# Recognition of an Imm33-like protein by an antibody Fv

Target, an Imm33-like domain-containing protein from Chromobacterium: MQNSQEQIEICQKYSSEIIAPDDGEMIAIALETIGQLPIRGIRTFKQDGDNISWFFYCGDFSEAPDFFKPMHLSHLNEYLPEVMKYLCLEPGYKFMVDPYGFEDVWKEI

Starting Fv: VH: QVQLVQSGAEVKKPGASVKVSCKASGYIFLAGSIHWVRQAPGQGLEWMGYILLIEDEIKYNEKFKGKATMTSDTSASTAYMELSSLRSDDTAVYYCARRESKRRLFAYWGQGTTVTVSS VL: DIVMTQSPSTLSASVGDRVTITCKASQSISNELAWYQQKPGKAPKLLISDASTLESGVPSRFSGSGSGTEFTLTISSLQPDDFATYFCQQYYSKTVTFGQGTKLEIK

Predicted structure:
Amino acid sequence: MQNSQEQIEICQKYSSEIIAPDDGEMIAIALETIGQLPIRGIRTFKQDGDNISWFFYCGDFSEAPDFFKPMHLSHLNEYLPEVMKYLCLEPGYKFMVDPYGFEDVWKEI
Amino acid sequence: QVQLVQSGAEVKKPGASVKVSCKASGYIFLAGSIHWVRQAPGQGLEWMGYILLIEDEIKYNEKFKGKATMTSDTSASTAYMELSSLRSDDTAVYYCARRESKRRLFAYWGQGTTVTVSS
Amino acid sequence: DIVMTQSPSTLSASVGDRVTITCKASQSISNELAWYQQKPGKAPKLLISDASTLESGVPSRFSGSGSGTEFTLTISSLQPDDFATYFCQQYYSKTVTFGQGTKLEIK
């Protein structure tokens, strides 16, 4: 993760602590939804024995057991470059974005 | 694989409240809905509603709206159901259940929590 | 809400009997019906999904049939382990509902 200036600005804009993902962290991504809108991200606390805090999907959610695929964070930019600026939002944050300027970022209370 | 472990039995007086917990394991807690189902003594099953964190979605069966409050703690992988203003007819076994991914039917159930409301 | 009505409410039978339990929906639910078995003090166990599909590990003496508004659960040769209460459940609508139950008792 070479450039974090935009990540810092997003955290400041939305009053988040700046919490970078761990080195070697995994993410969960619904690959079959890529191309749908809006793009959604959810950051949560890691579950026991788990190395995932970020979840990404596009369009509608599904409870299908294979909806989310684990992926190394290092590959995320290849699939969803639009989400990279949000990665330092602290656990509890969610966002929705589209390529046309829509952005909604909030913290789950 | 999927396991749901509920808190222990509770005995309460009318007017009190109770909070039942359901600790989940074996799946991505954020991404799976937790349903609550009650069974009064000698009676059938009543669906109470669900909580689904990833969608910020809580749905109550209208019968239980105002009686039940569903919450969760993602860091503990635990769902909660609080019953308020308890009455004797709230005496029941309360189950948490995990729906199947594609169909709203329940393959995984907690062991049940008996709540007894007596004067 | 879709009302699920089971009959009979109580059924007395002997080991080896063929028993049939009926579930009727207040509107068409296609094949979106499940059957559960519940023994005293235990959570329900899913037996059948999609009206007729046996869940893994369920004995082949259990079978389900029907579509639309009328459904049946059949036990072809009743065993001692089968004395329990049976519930149907529809999942056609987002508000799931259960039948009131059929208690299967030893004669």

The target site combines strand residues (A28, I42, F55, Y57, K94, W106) with loops bearing aromatic side chains (F45, F61, F68) and polar ones (including T44, Q47, S62, E63 and E108). Binder residues are marked HC or LC for heavy or light chain and numbered sequentially along each chain; unprefixed residues belong to the target. All structures and binding outcomes here are predictions, with no measurements behind them.

## HC S33->Y and HC E55->H

The starting Fv, the current lead, cannot be placed reliably on the target, so the contacts of these CDR-H1 and CDR-H2 residues are unknown. Against it, the mutant is probably the weaker binder. It too lacks a dependable pose, leaving the loss unexplained.

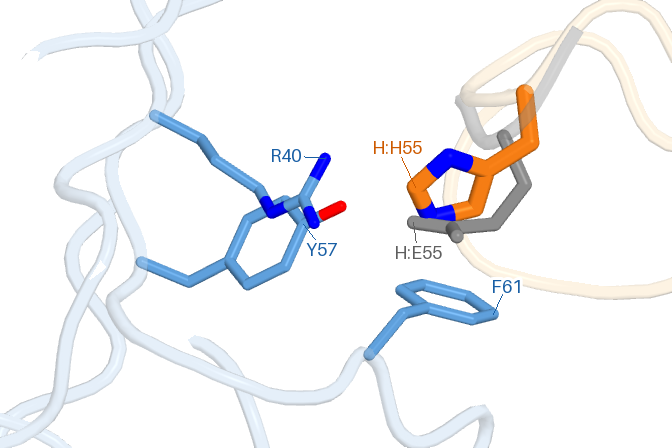
HC E55->H near target R40, Y57 and F61, with the old side chain gray, the new one orange and target residues blue. Only one of the repeated predictions is pictured each time, with dashes for its possible hydrogen bonds; the text follows the consensus of the predictions, so the two can differ.

## HC L30->I

This change moves the branch point of a CDR-H1 side chain whose partners are unknown. The mutant is predicted to bind much as before and is set aside, although its model does place HC I30 against I42, T44 and F55.

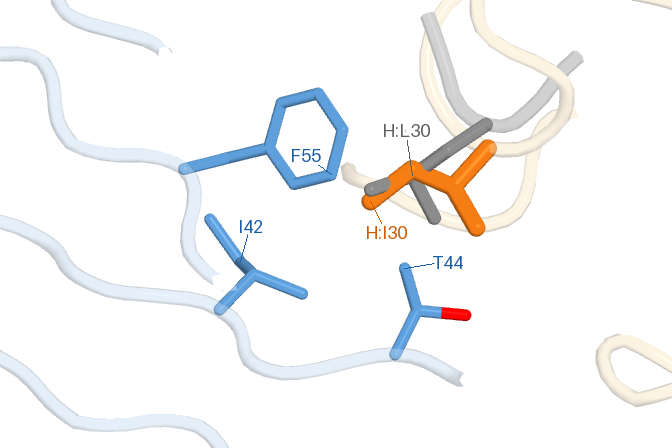
HC L30->I beside target I42, T44 and F55.

## HC I28->F, HC S101->G and HC K102->D

One CDR-H1 and two CDR-H3 residues change, none with established contacts. The modelled interaction strengthens, and the mutant becomes the current lead.

HC F28 lies among A28, I52, F55 and F68, a hydrophobic patch suited to a ring. HC D102 hydrogen-bonds to S62 and the E63 backbone, while HC G101 skims E63, A64 and P65. Either loop could supply the gain.

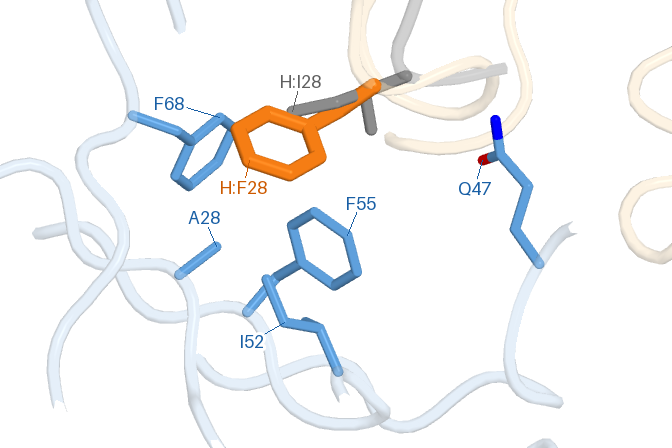
HC I28->F with target A28, I52, F55 and F68.

## HC F28->L, HC R98->K and HC G101->N

HC F28 covers the hydrophobic patch, whereas HC R98 and HC G101 only graze the E63 loop. The combination is likely a wash and is not kept.

HC L28 retains F55 and F68 but loses A28 and I52. HC K98 has no lasting contact, HC N101 stays peripheral, and HC D102 adds packing against E63. A smaller hydrophobe seems adequate in this company.

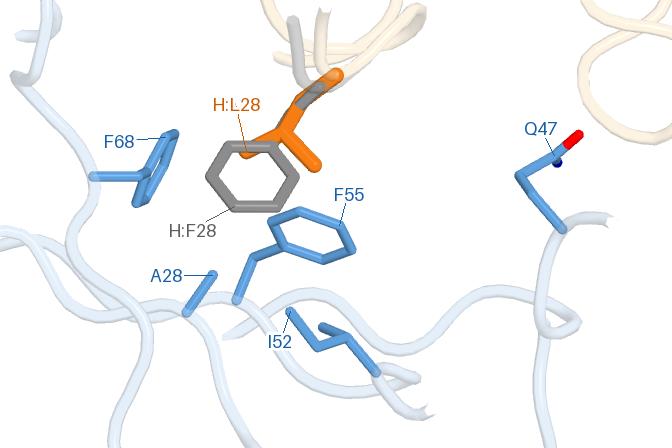
HC F28->L with target A28, I52, F55 and F68.

## HC G32->K, HC S33->K and HC L52->R

HC G32 brushes E63, HC S33 hydrogen-bonds to it through both backbone and hydroxyl, and HC L52 in CDR-H2 rests on F61. Relative to the current lead, these changes are predicted to strongly disfavor complex formation.

No reliable pose remains. Positive charge might seem to suit E63, but long side chains probably cannot reproduce serine's close hydrogen bonding, and arginine may spoil the packing against F61.

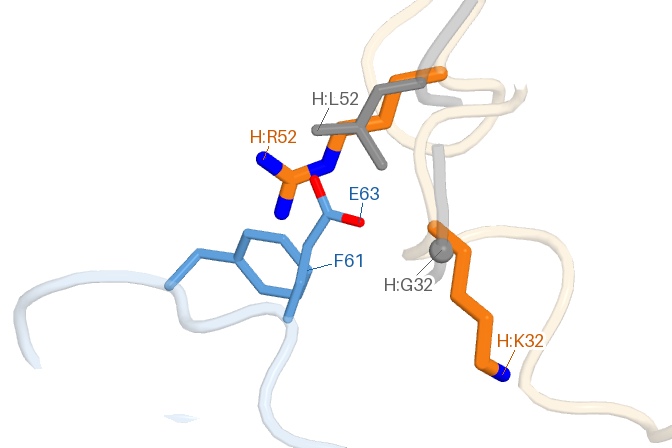
HC L52->R and HC G32->K near target F61 and E63, with the mutant laid onto the earlier design's pose.

## HC S33->R and HC L52->H

Here the serine bonded to E63 and the leucine against F61 change alone. The mutant is probably a far weaker binder than the current lead, and its placement is uncertain. Sparing HC G32 does not help, which points to one or both of these positions.

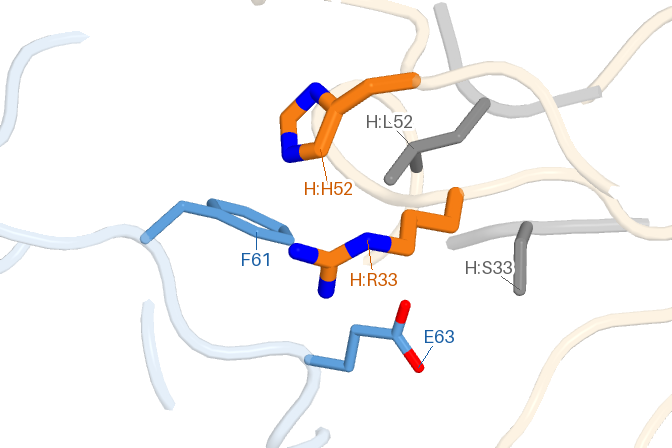
HC S33->R and HC L52->H near target F61 and E63.

## HC I54->Y, HC R98->K and HC R99->N

HC I54 in CDR-H2 nestles among I42, Y57, F61 and F68. HC R98 grazes E63, and HC R99 forms a salt bridge with it. The mutant is expected to bind less readily.

HC Y54 gains hydrogen bonds to Y57 and K94 but loses F68, and neighboring HC E55 releases Y57 and F61. HC K98 and HC N99 both hydrogen-bond to E63. The new bonds apparently do not repay the lost salt bridge and disturbed packing.

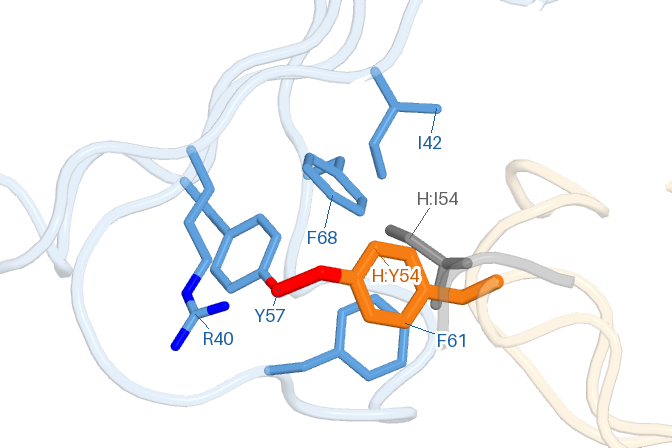
HC I54->Y among target I42, Y57, F61 and F68.

## HC E55->D

HC E55 hydrogen-bonds to Y57 and leans on F61. Shortening it is likely a large setback, and the complex can no longer be modelled with confidence. Since the charge is unchanged, reach probably matters: glutamate's extra methylene may let it engage both aromatic residues.

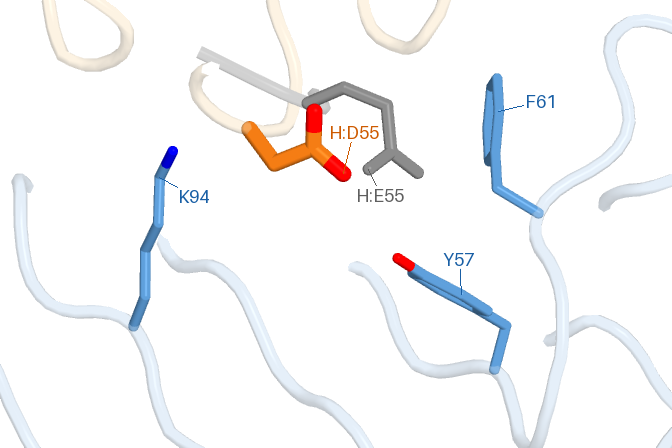
HC E55->D near target Y57, F61 and K94.

## HC A31->I, HC L53->P and HC R103->L

HC A31 touches F61 and F68, the HC L53 backbone hydrogen-bonds to K94, and HC R103 has no regular partner. The changes seem to leave predicted complex formation unaffected, so the current lead stands.

HC I31 adds F55, HC P53 keeps the backbone bond, and HC L103 stays unengaged. HC F28 trades A28 and F68 for D50, so packing may be redistributed with no net gain.

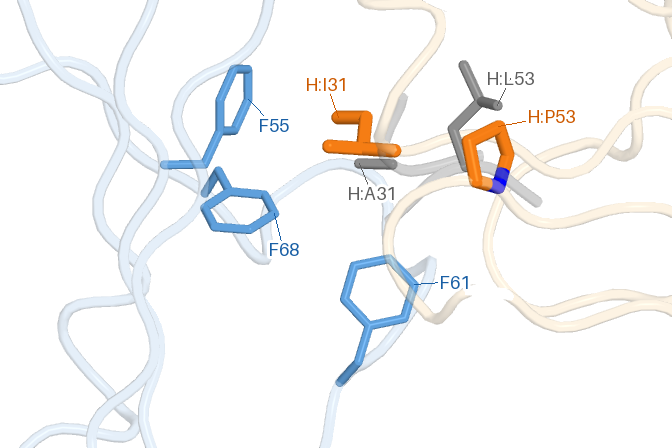
HC A31->I and HC L53->P with target F55, F61 and F68.

## HC L30->I

In the current lead, HC L30 lies against T44 and F55. The isoleucine mutant is probably the stronger binder and is carried forward.

Its partners are the same, so contacts do not explain the gain, though beta branching may steady the loop. This change was neutral in the starting Fv, suggesting that its value depends on the surrounding sequence.

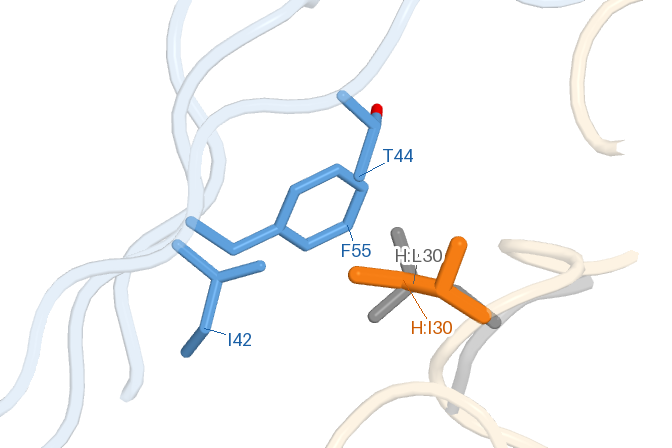
HC L30->I beside target I42, T44 and F55.

## LC S30->D and LC K94->D

These residues, in CDR-L1 and CDR-L3, make no persistent contact with the target. The mutant is predicted to bind more readily and becomes the current lead. Neither aspartate engages the target either, so any effect is presumably indirect, perhaps through overall charge or loop conformation.

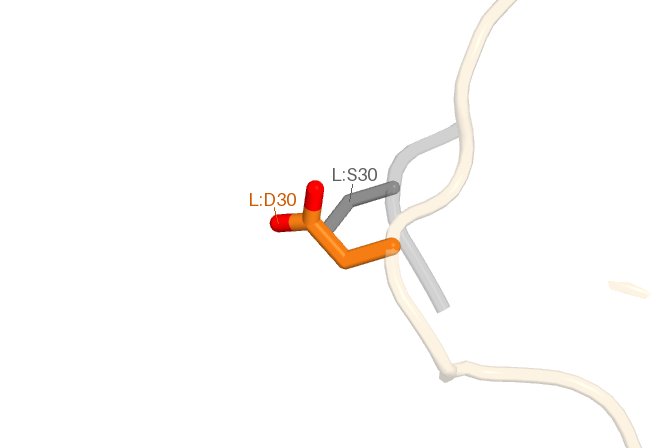
LC S30->D, with no target residue close enough to draw.

## HC E55->V and HC D56->V

HC E55 engages Y57 and F61, while HC D56 forms a salt bridge with K94 close to the like charge of E108. The computed interaction weakens.

HC V55 only brushes Y57, and HC V56 touches E108 but loses K94. Any relief from repulsion appears too small to offset the missing bonds.

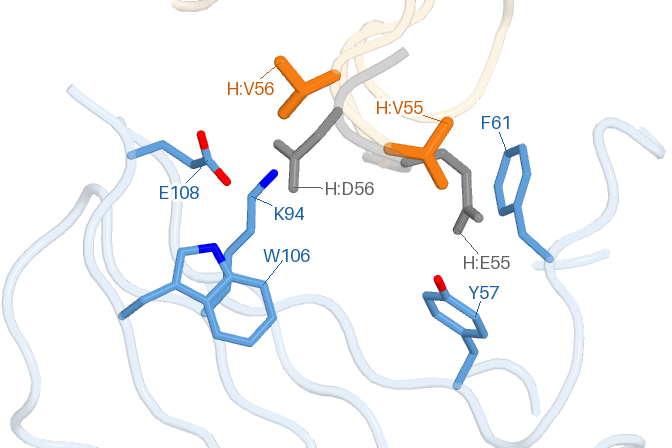
HC E55->V and HC D56->V with target Y57, F61, K94, W106 and E108.

## HC F29->S and HC I30->T

HC F29 bonds to Q47 through its backbone, and HC I30 meets T44 and F55. Making both polar is likely a major setback.

The pose shifts. HC T30 keeps both partners, but HC S29 scarcely reaches Q47, HC Y27 loses its own bond to Q47, and HC F28 leaves F55. The original hydrophobic pair may hold CDR-H1 in register.

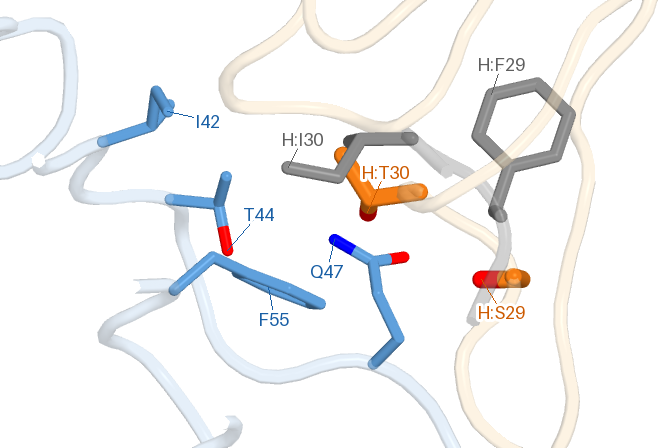
HC F29->S and HC I30->T with target I42, T44, Q47 and F55.

## HC S33->I and HC I54->Y

HC S33 bonds to E63, and HC I54 sits among I42, Y57, F61 and F68. Relative to the current lead, the pair is predicted to disfavor complex formation sharply.

No trustworthy pose emerges. Isoleucine lacks serine's hydroxyl and tyrosine may crowd the aromatic cluster, but their effects cannot be separated.

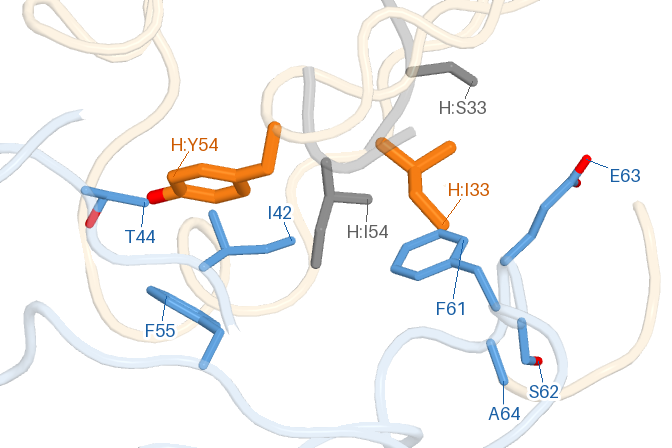
HC S33->I and HC I54->Y near target I42, F55, F61 and E63.

## HC A31->W and HC S33->K

Two small CDR-H1 residues grow: the alanine against F61 and F68, and the serine at E63. The mutant is probably a much weaker binder and cannot be positioned confidently. Tryptophan may be too bulky, although losing the serine could suffice, since every mutant replacing it has fared worse.

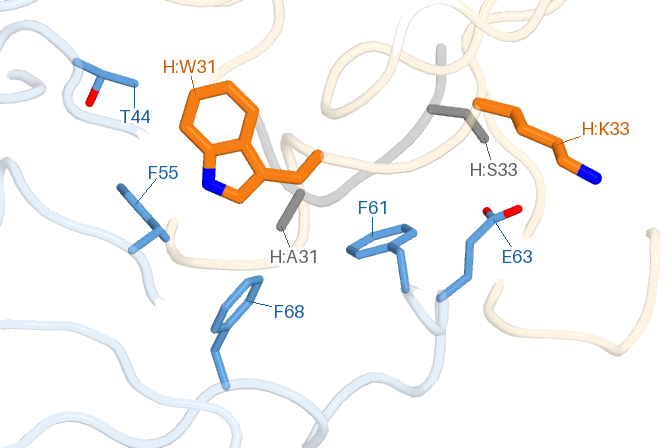
HC A31->W and HC S33->K near target F55, F61, E63 and F68.

## HC G32->R and HC A107->D

HC G32 lightly touches E63, while HC A107 in CDR-H3 has no stable target contact. The mutant is expected to bind more readily and becomes the current lead.

HC R32 hydrogen-bonds to the E63 backbone. HC L52 now also meets E63 and framework HC S75 meets F45, though HC A31 loses F61. A fuller grip on E63 is a plausible cause, but HC D107, still unengaged, could help indirectly.

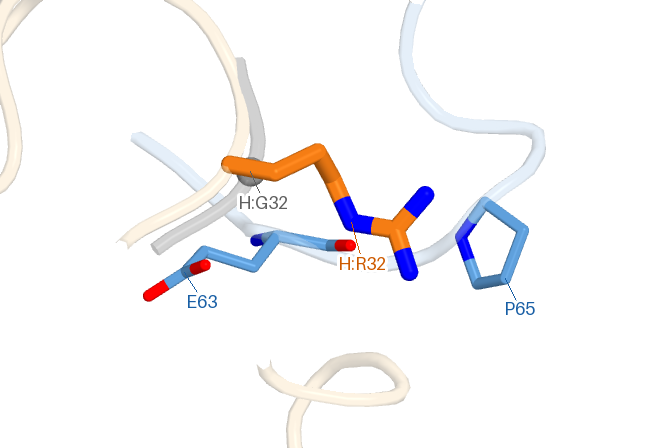
HC G32->R beside target E63 and P65.

## HC A31->I, HC R32->K and HC D102->N

HC A31 rests on F68. HC R32 and HC D102 both bond to the E63 backbone, and the aspartate also bonds to S62. The modelled interaction weakens, and the changes are dropped.

HC K32 keeps the backbone bond, while HC N102 keeps S62 but switches from E63 to A64. HC I31 adds F55 as HC F28 loses A28 and F68. That rearrangement was tolerated earlier, so suspicion falls more on the other two changes.

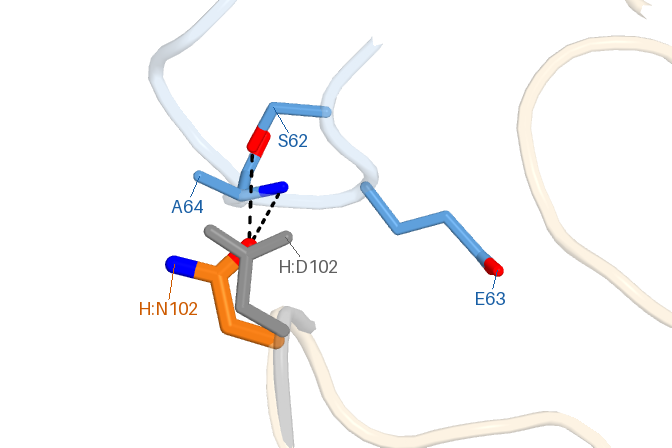
HC D102->N beside target S62, E63 and A64.

## The resulting Fv

The best design is the mutant that introduces HC G32->R and HC A107->D. It also carries HC I28->F, HC L30->I, HC S101->G, HC K102->D, LC S30->D and LC K94->D. It is predicted to bind far better than the starting Fv, through a confidently modelled interface.

Final Fv: VH: QVQLVQSGAEVKKPGASVKVSCKASGYFFIARSIHWVRQAPGQGLEWMGYILLIEDEIKYNEKFKGKATMTSDTSASTAYMELSSLRSDDTAVYYCARREGDRRLFDYWGQGTTVTVSS VL: DIVMTQSPSTLSASVGDRVTITCKASQSIDNELAWYQQKPGKAPKLLISDASTLESGVPSRFSGSGSGTEFTLTISSLQPDDFATYFCQQYYSDTVTFGQGTKLEIK

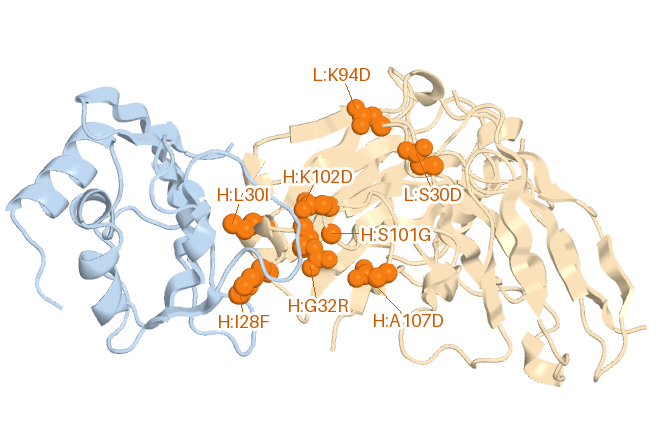
The whole final complex, with the target pale blue, the binder pale orange and side chains that differ from the start as orange spheres.

## What this target wants from a binder

The predictions favor a heavy-chain interface with hydrophobic side chains over I42, F55, F61 and F68: HC F28 (possibly leucine), HC I30, HC A31, HC L52 and HC I54. Backbone bonds from HC Y27 and HC F29 to Q47, and from HC L53 to K94, accompany this packing.

They also favor closely fitted polar partners. HC R32, HC S33, HC R99 and HC D102 surround E63, engaging its side chain and backbone. HC E55 reaches Y57, and HC D56 pairs with K94 and hydrogen-bonds to W106. The acidic pair LC D30 and LC D94 helps without steady contact.

The models argue against shortening HC E55, the one loss traced to a single change. Combined changes also warn against enlarging HC S33, making HC F29 and HC I30 polar, putting tyrosine in place of HC I54, or giving up the salt bridges to E63 and K94.